# Engineering a nanobody against a Williamsoniiplasma RNA-binding protein

The target is an RNA-binding protein from Williamsoniiplasma, or possibly one domain of it: MSITTNNLRKDLFSKTLIDRHDLIRIVKTKNNEILIDHQQNLSGRGAYIQKNKQAILSLKKTNGLSRSLKTKVDESIYNQLLELFNE

The starting nanobody, numbered sequentially like the target, is: EVQLVESGGGLVQPGRSLTLSCAASGFDYLVLKMGWYRQAPGKQRELVAAIFFDRIKYADSVKGRFTISRDNAKNSIYLQMNSLRPEDTALYYCARTTVDPSGKRETYWGQGTQVTVSS

Folding the sequences together gives this model.
Amino acid sequence: MSITTNNLRKDLFSKTLIDRHDLIRIVKTKNNEILIDHQQNLSGRGAYIQKNKQAILSLKKTNGLSRSLKTKVDESIYNQLLELFNE
Amino acid sequence: EVQLVESGGGLVQPGRSLTLSCAASGFDYLVLKMGWYRQAPGKQRELVAAIFFDRIKYADSVKGRFTISRDNAKNSIYLQMNSLRPEDTALYYCARTTVDPSGKRETYWGQGTQVTVSS
């Protein structure tokens, strides 16, 4: 069984490489839309964050998605991410 | 396409321990919740233990006796059941809640594994 590194992505919180299936992807599409990419299959510049509420809150505080996606990012995407933690 | 396979059930005496395993495969969706539920004959299915992202939740009836854990490399969750009682007798199901491509939540269930606690 080979371990493939093409599934590894840099987590914006820990700054370490983690299997993408353990991360949430946020994408900037060609139409400049900022979306949570639930299937990790949308075209565009992607950013990855671990599935951790404190990681999302930290990223919101610094607006880390704006730097990673190289675009202005509205606060609403962070609120959408936080809603994924509601039961 | 998502497949959940439970194992580890059996017949045991009161006070003994069992470990249940649940292996997942075939999913491409964001996973929100993974957990164990159980259903005794004539009763409603109930939550036993769950991992919801970074939180763990237990039913009051199992706190201190059961422990849920996960192994991301094996895409598996486990239920360590200690100090088993006859009232723990049930069919135990693994469940996983995901977000599909449209943003809707869906819950997938395994086939169940029987745990019987009897003298």

All structures and binding effects are computed, and none has been tested experimentally.

## Contacts across the three binding loops

The first variant, p.Gly103Asn, replaces a glycine in the binder's CDR3 loop that only grazes target His38. For this binder, the replacement is predicted to hinder binding. The model finds no reliable placement on the target. The loop may need glycine's flexibility, since so faint a contact explains little.

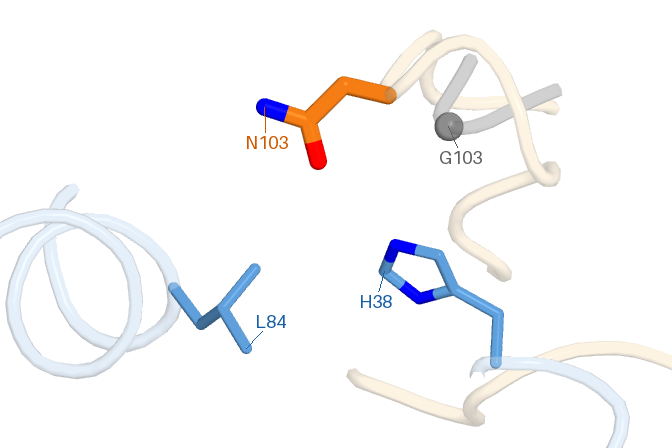
Binder replacement p.Gly103Asn is shown near target His38 and Leu84, with the old residue gray, the new one orange and the target's residues blue. The close-ups each come from a single predicted structure, whose polar contacts are dashed; the text follows the consensus of the predictions, so the two can differ.

In CDR1, p.Leu30Tyr alters a leucine that rests against target His38, Lys51 and Leu84. Binding is expected to decrease relative to the reference, meaning the best design so far. The bound arrangement becomes uncertain, perhaps because a phenol ring is too large for the space among these residues.

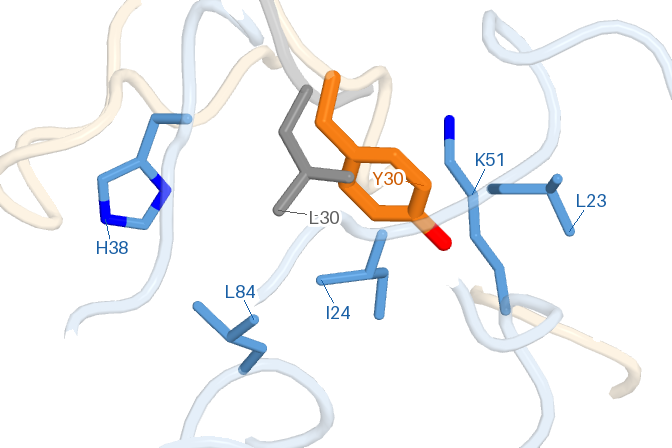
Binder p.Leu30Tyr is overlaid beside target Leu23, Ile24, His38, Lys51 and Leu84.

The CDR2 replacement p.Arg55Leu changes an arginine lying at the edge of target Glu87. The binder is predicted to grip the target far more loosely than the reference does. No dependable complex emerges. A hydrophobic side chain may be poorly suited to this position beside an acidic residue.

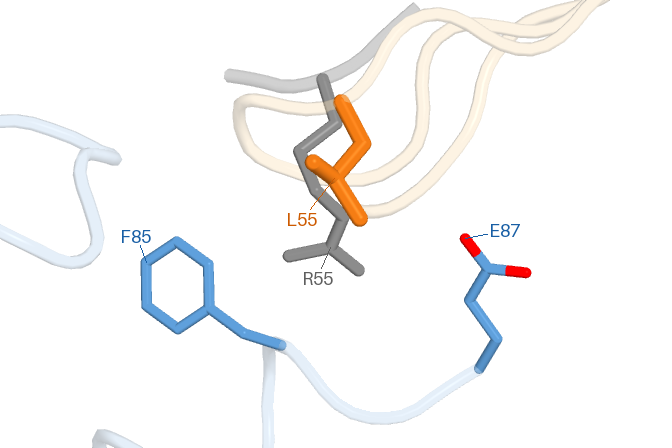
An overlay shows binder p.Arg55Leu with target Phe85 and Glu87.

With p.Arg105Trp, the change falls on a CDR3 arginine that hydrogen-bonds to the backbone of target Glu83 and Asn86. In the prediction, this makes for a much worse binder, with no clear docking geometry. Arginine can donate hydrogen bonds to several carbonyls at once, which a rigid indole probably cannot imitate.

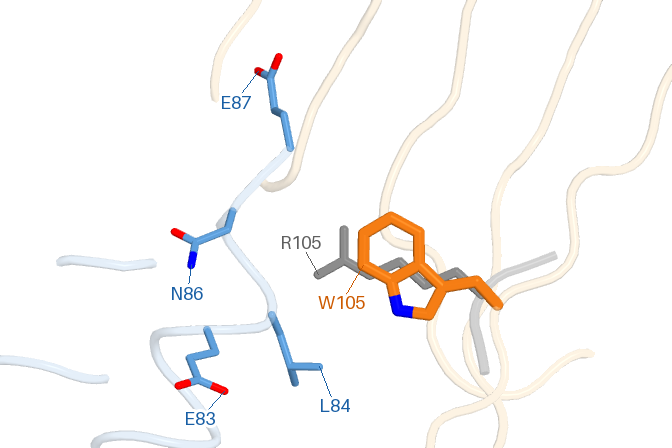
Binder p.Arg105Trp is overlaid near target Glu83, Leu84, Asn86 and Glu87.

The variant p.Leu30Ile + p.Asp54Glu alters both the leucine against target His38, Lys51 and Leu84 and a CDR2 aspartate hydrogen-bonded to the backbone of target Lys53. The pair is predicted to hinder binding, and its contacts cannot be assigned. Both replacements preserve chemical character, suggesting that branching or length matters, but neither can be blamed individually.

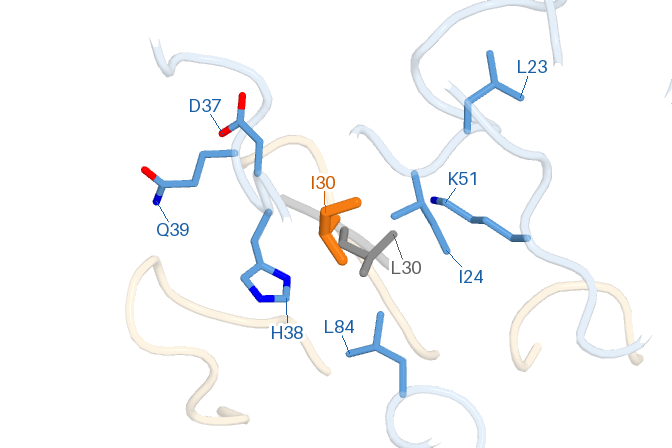
Binder p.Leu30Ile appears among target Leu23, Ile24, His38, Lys51 and Leu84.

## Around target Gln39 and the target's C-terminal end

Still on the starting sequence, p.Asp28Leu replaces a CDR1 aspartate in marginal contact with target Gln39. Binding is expected to increase, and this variant becomes the reference.

Leucine hardly reaches target Gln39 either. Elsewhere, binder Asp54 gains a hydrogen bond to target Asn52, and binder Pro101 takes over from Val99 in packing against target His38. The benefit may therefore be indirect, arising from removal of a charge or a shift in how the loops sit.

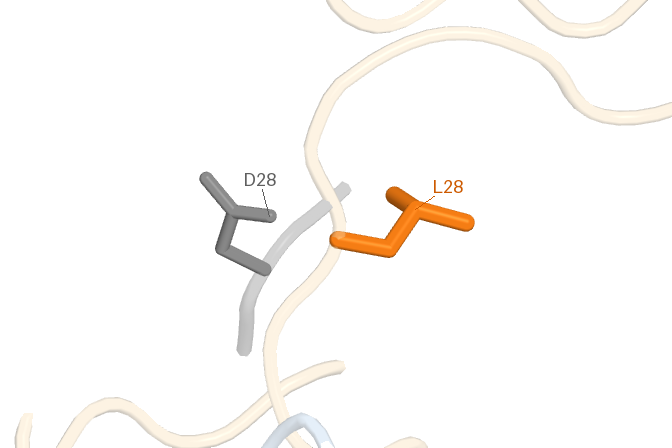
An overlay shows binder p.Asp28Leu, with no target residue near enough to draw.

In CDR2, p.Phe52Met exchanges a ring that lies against target Phe85 and Glu87. The modeled grip is looser than that of the reference. Methionine only brushes target Glu87, and binder Arg105 loses a hydrogen bond to the backbone of target Leu84. The flat ring probably supports this stretch better than a flexible chain can.

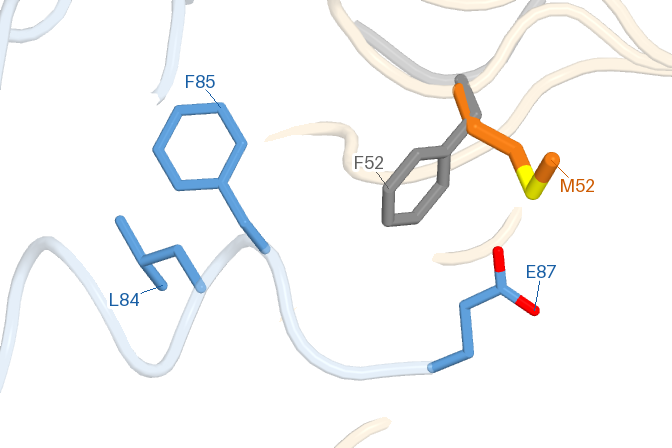
Binder p.Phe52Met is shown with target Leu84, Phe85 and Glu87.

The replacement p.Arg105Ile revisits the arginine, which in this reference bonds to the backbone of target Glu83, Leu84 and Asn86. It makes for a much worse predicted binder, and no trustworthy pose results. Isoleucine's side chain cannot donate hydrogen bonds, so, as with tryptophan, the likely cost is the polar network.

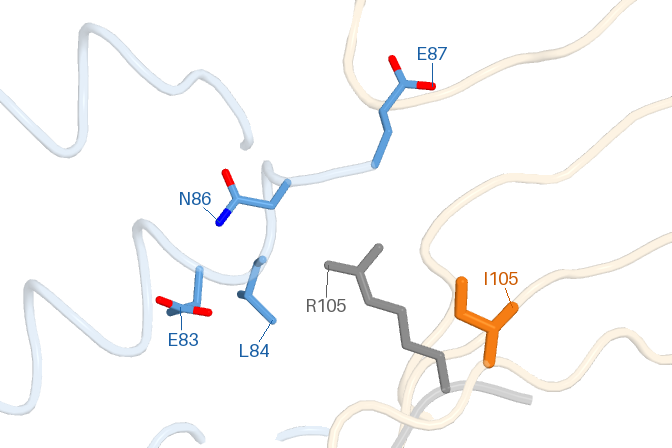
Binder p.Arg105Ile is overlaid beside target Glu83, Leu84, Asn86 and Glu87.

In CDR1, p.Tyr29Trp enlarges an aromatic residue that leans on target Gln39. For this binder, the replacement is predicted to be roughly binding-neutral, and it is not kept. Tryptophan meets the same glutamine, so its extra surface apparently finds nothing useful to cover.

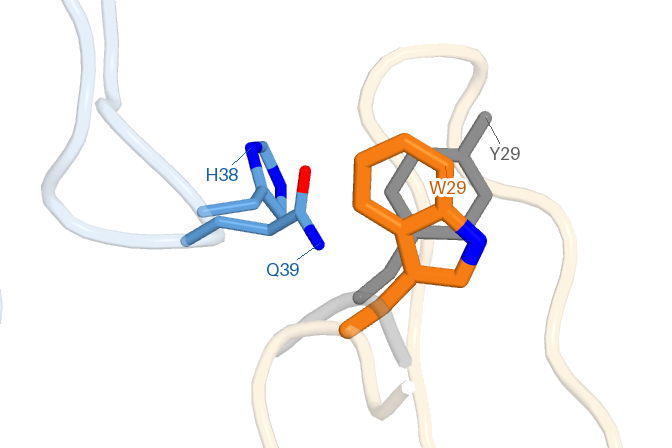
Binder p.Tyr29Trp appears next to target His38 and Gln39.

The variant p.Tyr29Phe instead removes the hydroxyl from that ring beside target Gln39. Binding is expected to increase relative to the reference, and the replacement is carried forward with Leu28.

Binder Phe29 now contacts target Arg20, His21, Gln39 and Gln40, while its backbone hydrogen-bonds to target Lys51. Without a hydroxyl that needs room and a polar partner, the ring may settle closer to the surface.

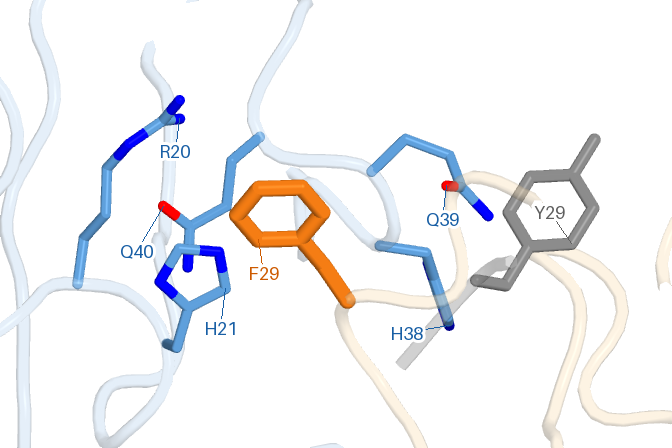
An overlay shows binder p.Tyr29Phe among target Arg20, His21, His38, Gln39 and Gln40.

## Packing around target Leu84 and Phe85

In CDR3, p.Val99Tyr + p.Pro101Thr changes a valine that skims target His38 and Leu84 and a proline seated against that histidine. The binder is predicted to hold the target far more loosely than the reference does. Its position is unresolved. Crowding by tyrosine or loss of proline's rigidity could be responsible, and this variant cannot separate them.

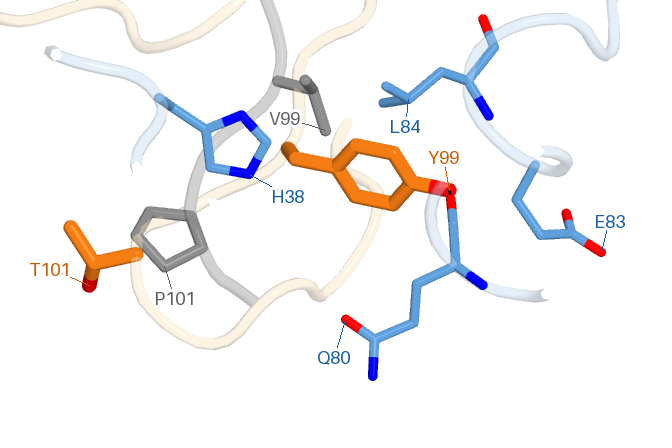
Binder p.Val99Tyr + p.Pro101Thr is shown with target His38, Gln80, Glu83 and Leu84.

The replacement p.Leu32Glu acts on a CDR1 leucine in contact with target Leu84. By computation, it makes for a far poorer binder that lacks a well-defined pose. A carboxylate against a leucine would give up water without gaining a polar partner, which plausibly explains the penalty.

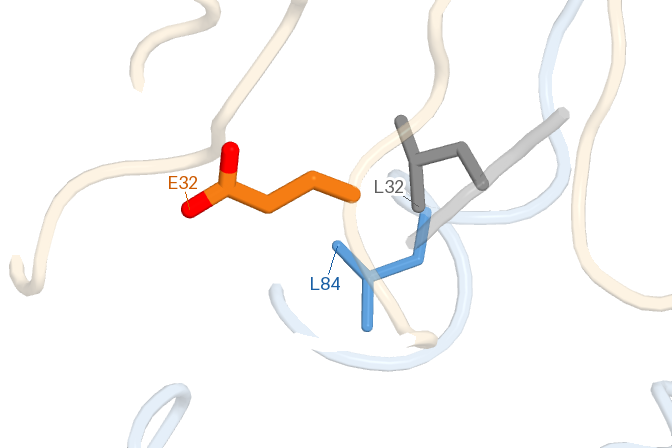
Binder p.Leu32Glu appears beside target Leu84.

The variant p.Phe29Tyr + p.Phe53Gln alters two binder rings, the first against target Arg20, His21, Gln39 and Gln40, the second against target Lys51, Leu84 and Phe85. The combination is predicted to hinder binding severely, leaving no reliable complex to inspect. Tyrosine has already proved less favorable than phenylalanine at position 29 in the models. Losing hydrophobic packing at position 53 probably adds to the cost, although that replacement is not tested alone.

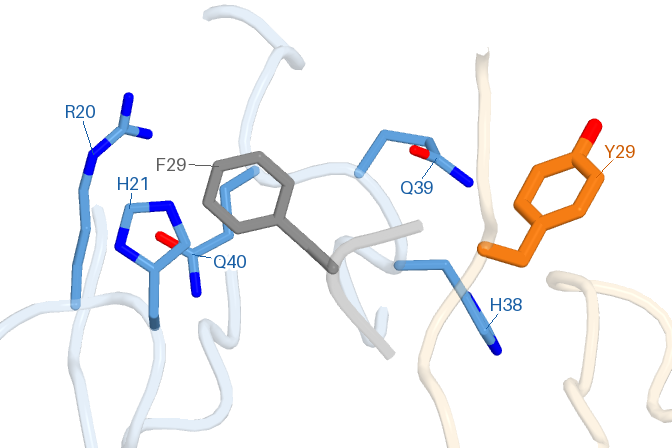
Binder p.Phe29Tyr is overlaid near target Arg20, His21, His38, Gln39 and Gln40.

With p.Phe52Tyr + p.Arg105Tyr, tyrosines replace the ring on target Phe85 and Glu87 and the arginine bonded to the backbone of target Glu83, Leu84 and Asn86. Binding is expected to fall sharply relative to the reference. The model cannot place this variant with confidence. The result resembles the other Arg105 replacements, so it says little about tyrosine at position 52.

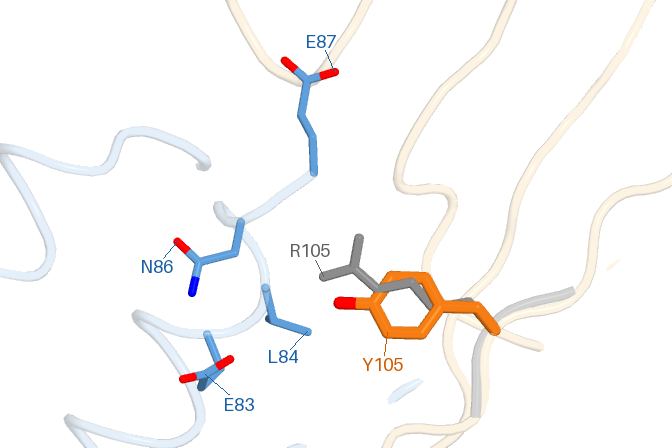
An overlay shows binder p.Arg105Tyr with target Glu83, Leu84, Asn86 and Glu87.

## The target loop at His38 and Gln39

The variant p.Phe29Asn + p.Asp100Gly replaces the CDR1 ring spanning target Arg20, His21, Gln39 and Gln40, along with a CDR3 aspartate whose backbone hydrogen-bonds to target His38. The binder is predicted to grip far more tightly than the reference does, and both replacements are kept.

Binder Asn29 hydrogen-bonds to target Gln39, and Gly100 preserves the backbone bond. Binder Leu28 now rests on target Gln39, binder Lys33 forms a salt bridge with target Glu87, and binder Arg55 bonds to the backbone of target Phe85. Smaller residues may let the whole interface seat better, but the credit belongs to the pair.

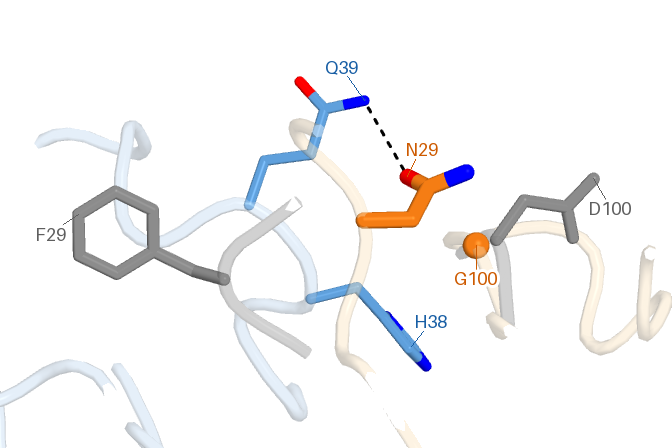
An overlay shows binder p.Phe29Asn + p.Asp100Gly beside target His38 and Gln39.

In CDR3, p.Gly100Leu + p.Pro101Asp changes two neighbors that hold target His38, through a backbone hydrogen bond and packing respectively. This makes for a much worse binder in the prediction.

Binder Leu100 scarcely meets the histidine, and the salt bridge from binder Lys33 to target Glu87 disappears. Target Gln39 gains a hydrogen bond from binder Asp101 and packing from binder Asn29, but these apparently cannot make up for the losses.

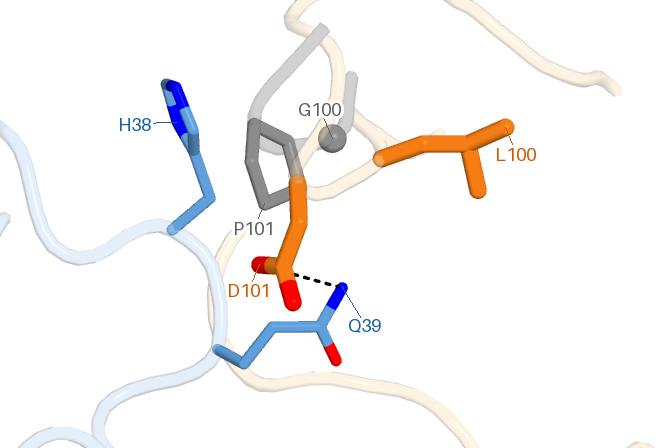
Binder p.Gly100Leu + p.Pro101Asp is shown with target His38 and Gln39.

## The polar residues of CDR2

The replacement p.Arg55Gln changes the arginine now bonded to the backbone of target Phe85. It is predicted to be about binding-neutral, and the reference stands. Glutamine makes no lasting target contact, so the bond and the charge both seem dispensable. The contrast with leucine suggests that polarity matters here, although leucine is examined in a different background.

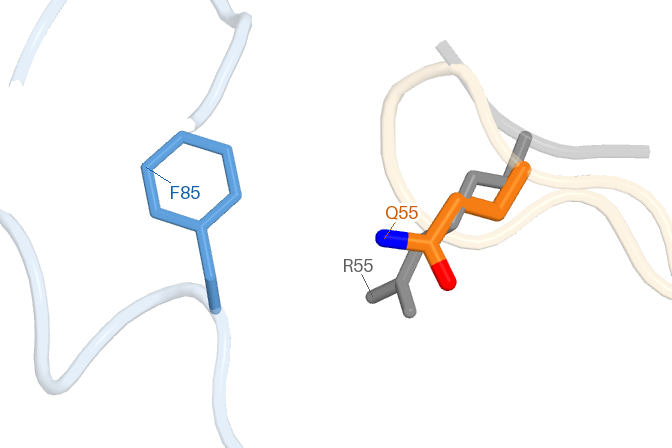
Binder p.Arg55Gln appears near target Phe85.

The variant p.Asp54Gly removes a side chain that both touches and hydrogen-bonds to target Asn52. Binding is expected to decrease relative to the reference. Glycine keeps no stable contact, and the links from binder Lys33 to target Glu87 and from binder Arg55 to target Phe85 are also lost. The aspartate may help position its neighbors.

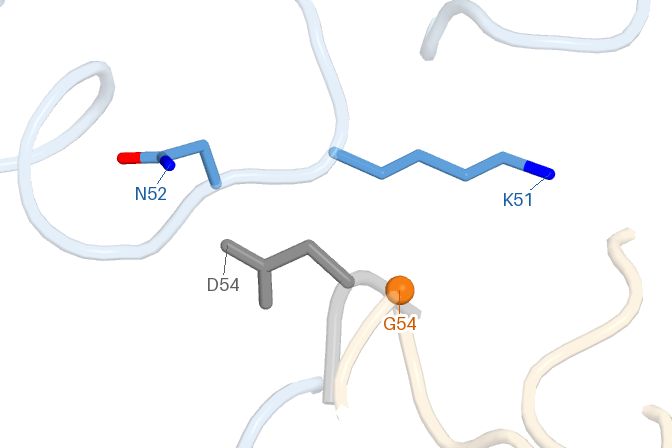
Binder p.Asp54Gly is shown beside target Lys51 and Asn52.

## The whole interface

The best design is p.Asp28Leu + p.Tyr29Asn + p.Asp100Gly relative to the start. It has a confidently modeled interface and far better predicted binding than the starting nanobody.

Its sequence is: EVQLVESGGGLVQPGRSLTLSCAASGFLNLVLKMGWYRQAPGKQRELVAAIFFDRIKYADSVKGRFTISRDNAKNSIYLQMNSLRPEDTALYYCARTTVGPSGKRETYWGQGTQVTVSS

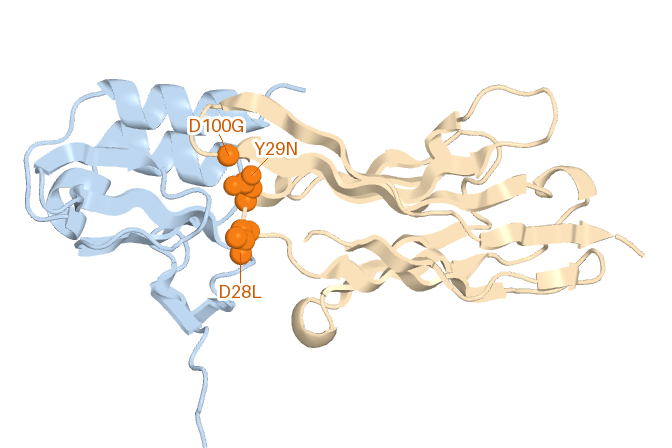
The final complex is shown with the target pale blue, the binder pale orange and the side chains that differ from the start as orange spheres.

The predictions favor a binder that holds two parts of this target together. At target Glu83 to Glu87, they favor hydrophobic packing from binder Leu30, Leu32, Phe52 and Phe53, bordered by polar contacts. Binder Arg105 supplies hydrogen bonds to the target backbone, and every variant lacking it has much weaker predicted binding. Binder Lys33 pairs with target Glu87.

At target His38 and Gln39, the favored arrangement combines Leu30, Val99, Gly100 and Pro101 of the binder around the histidine with Leu28 and Asn29 at the glutamine. Asn29 and Gly100 are supported as a pair, while phenylalanine is the preferred ring at position 29 when Asp100 remains.

Elsewhere, the models favor binder Asp54 against target Asn52 and accept either arginine or glutamine at position 55. Binder framework residues Arg70 and Asn72 contact target Asp22, although no variant tests their importance.

The predictions argue against a bulky ring at binder position 30, an acidic side chain at 32, methionine at 52, glycine at 54, leucine at 55 and asparagine at 103. They also disfavor replacing Pro101 while enlarging residue 99 or 100, and trading Arg105 for an aliphatic or aromatic residue.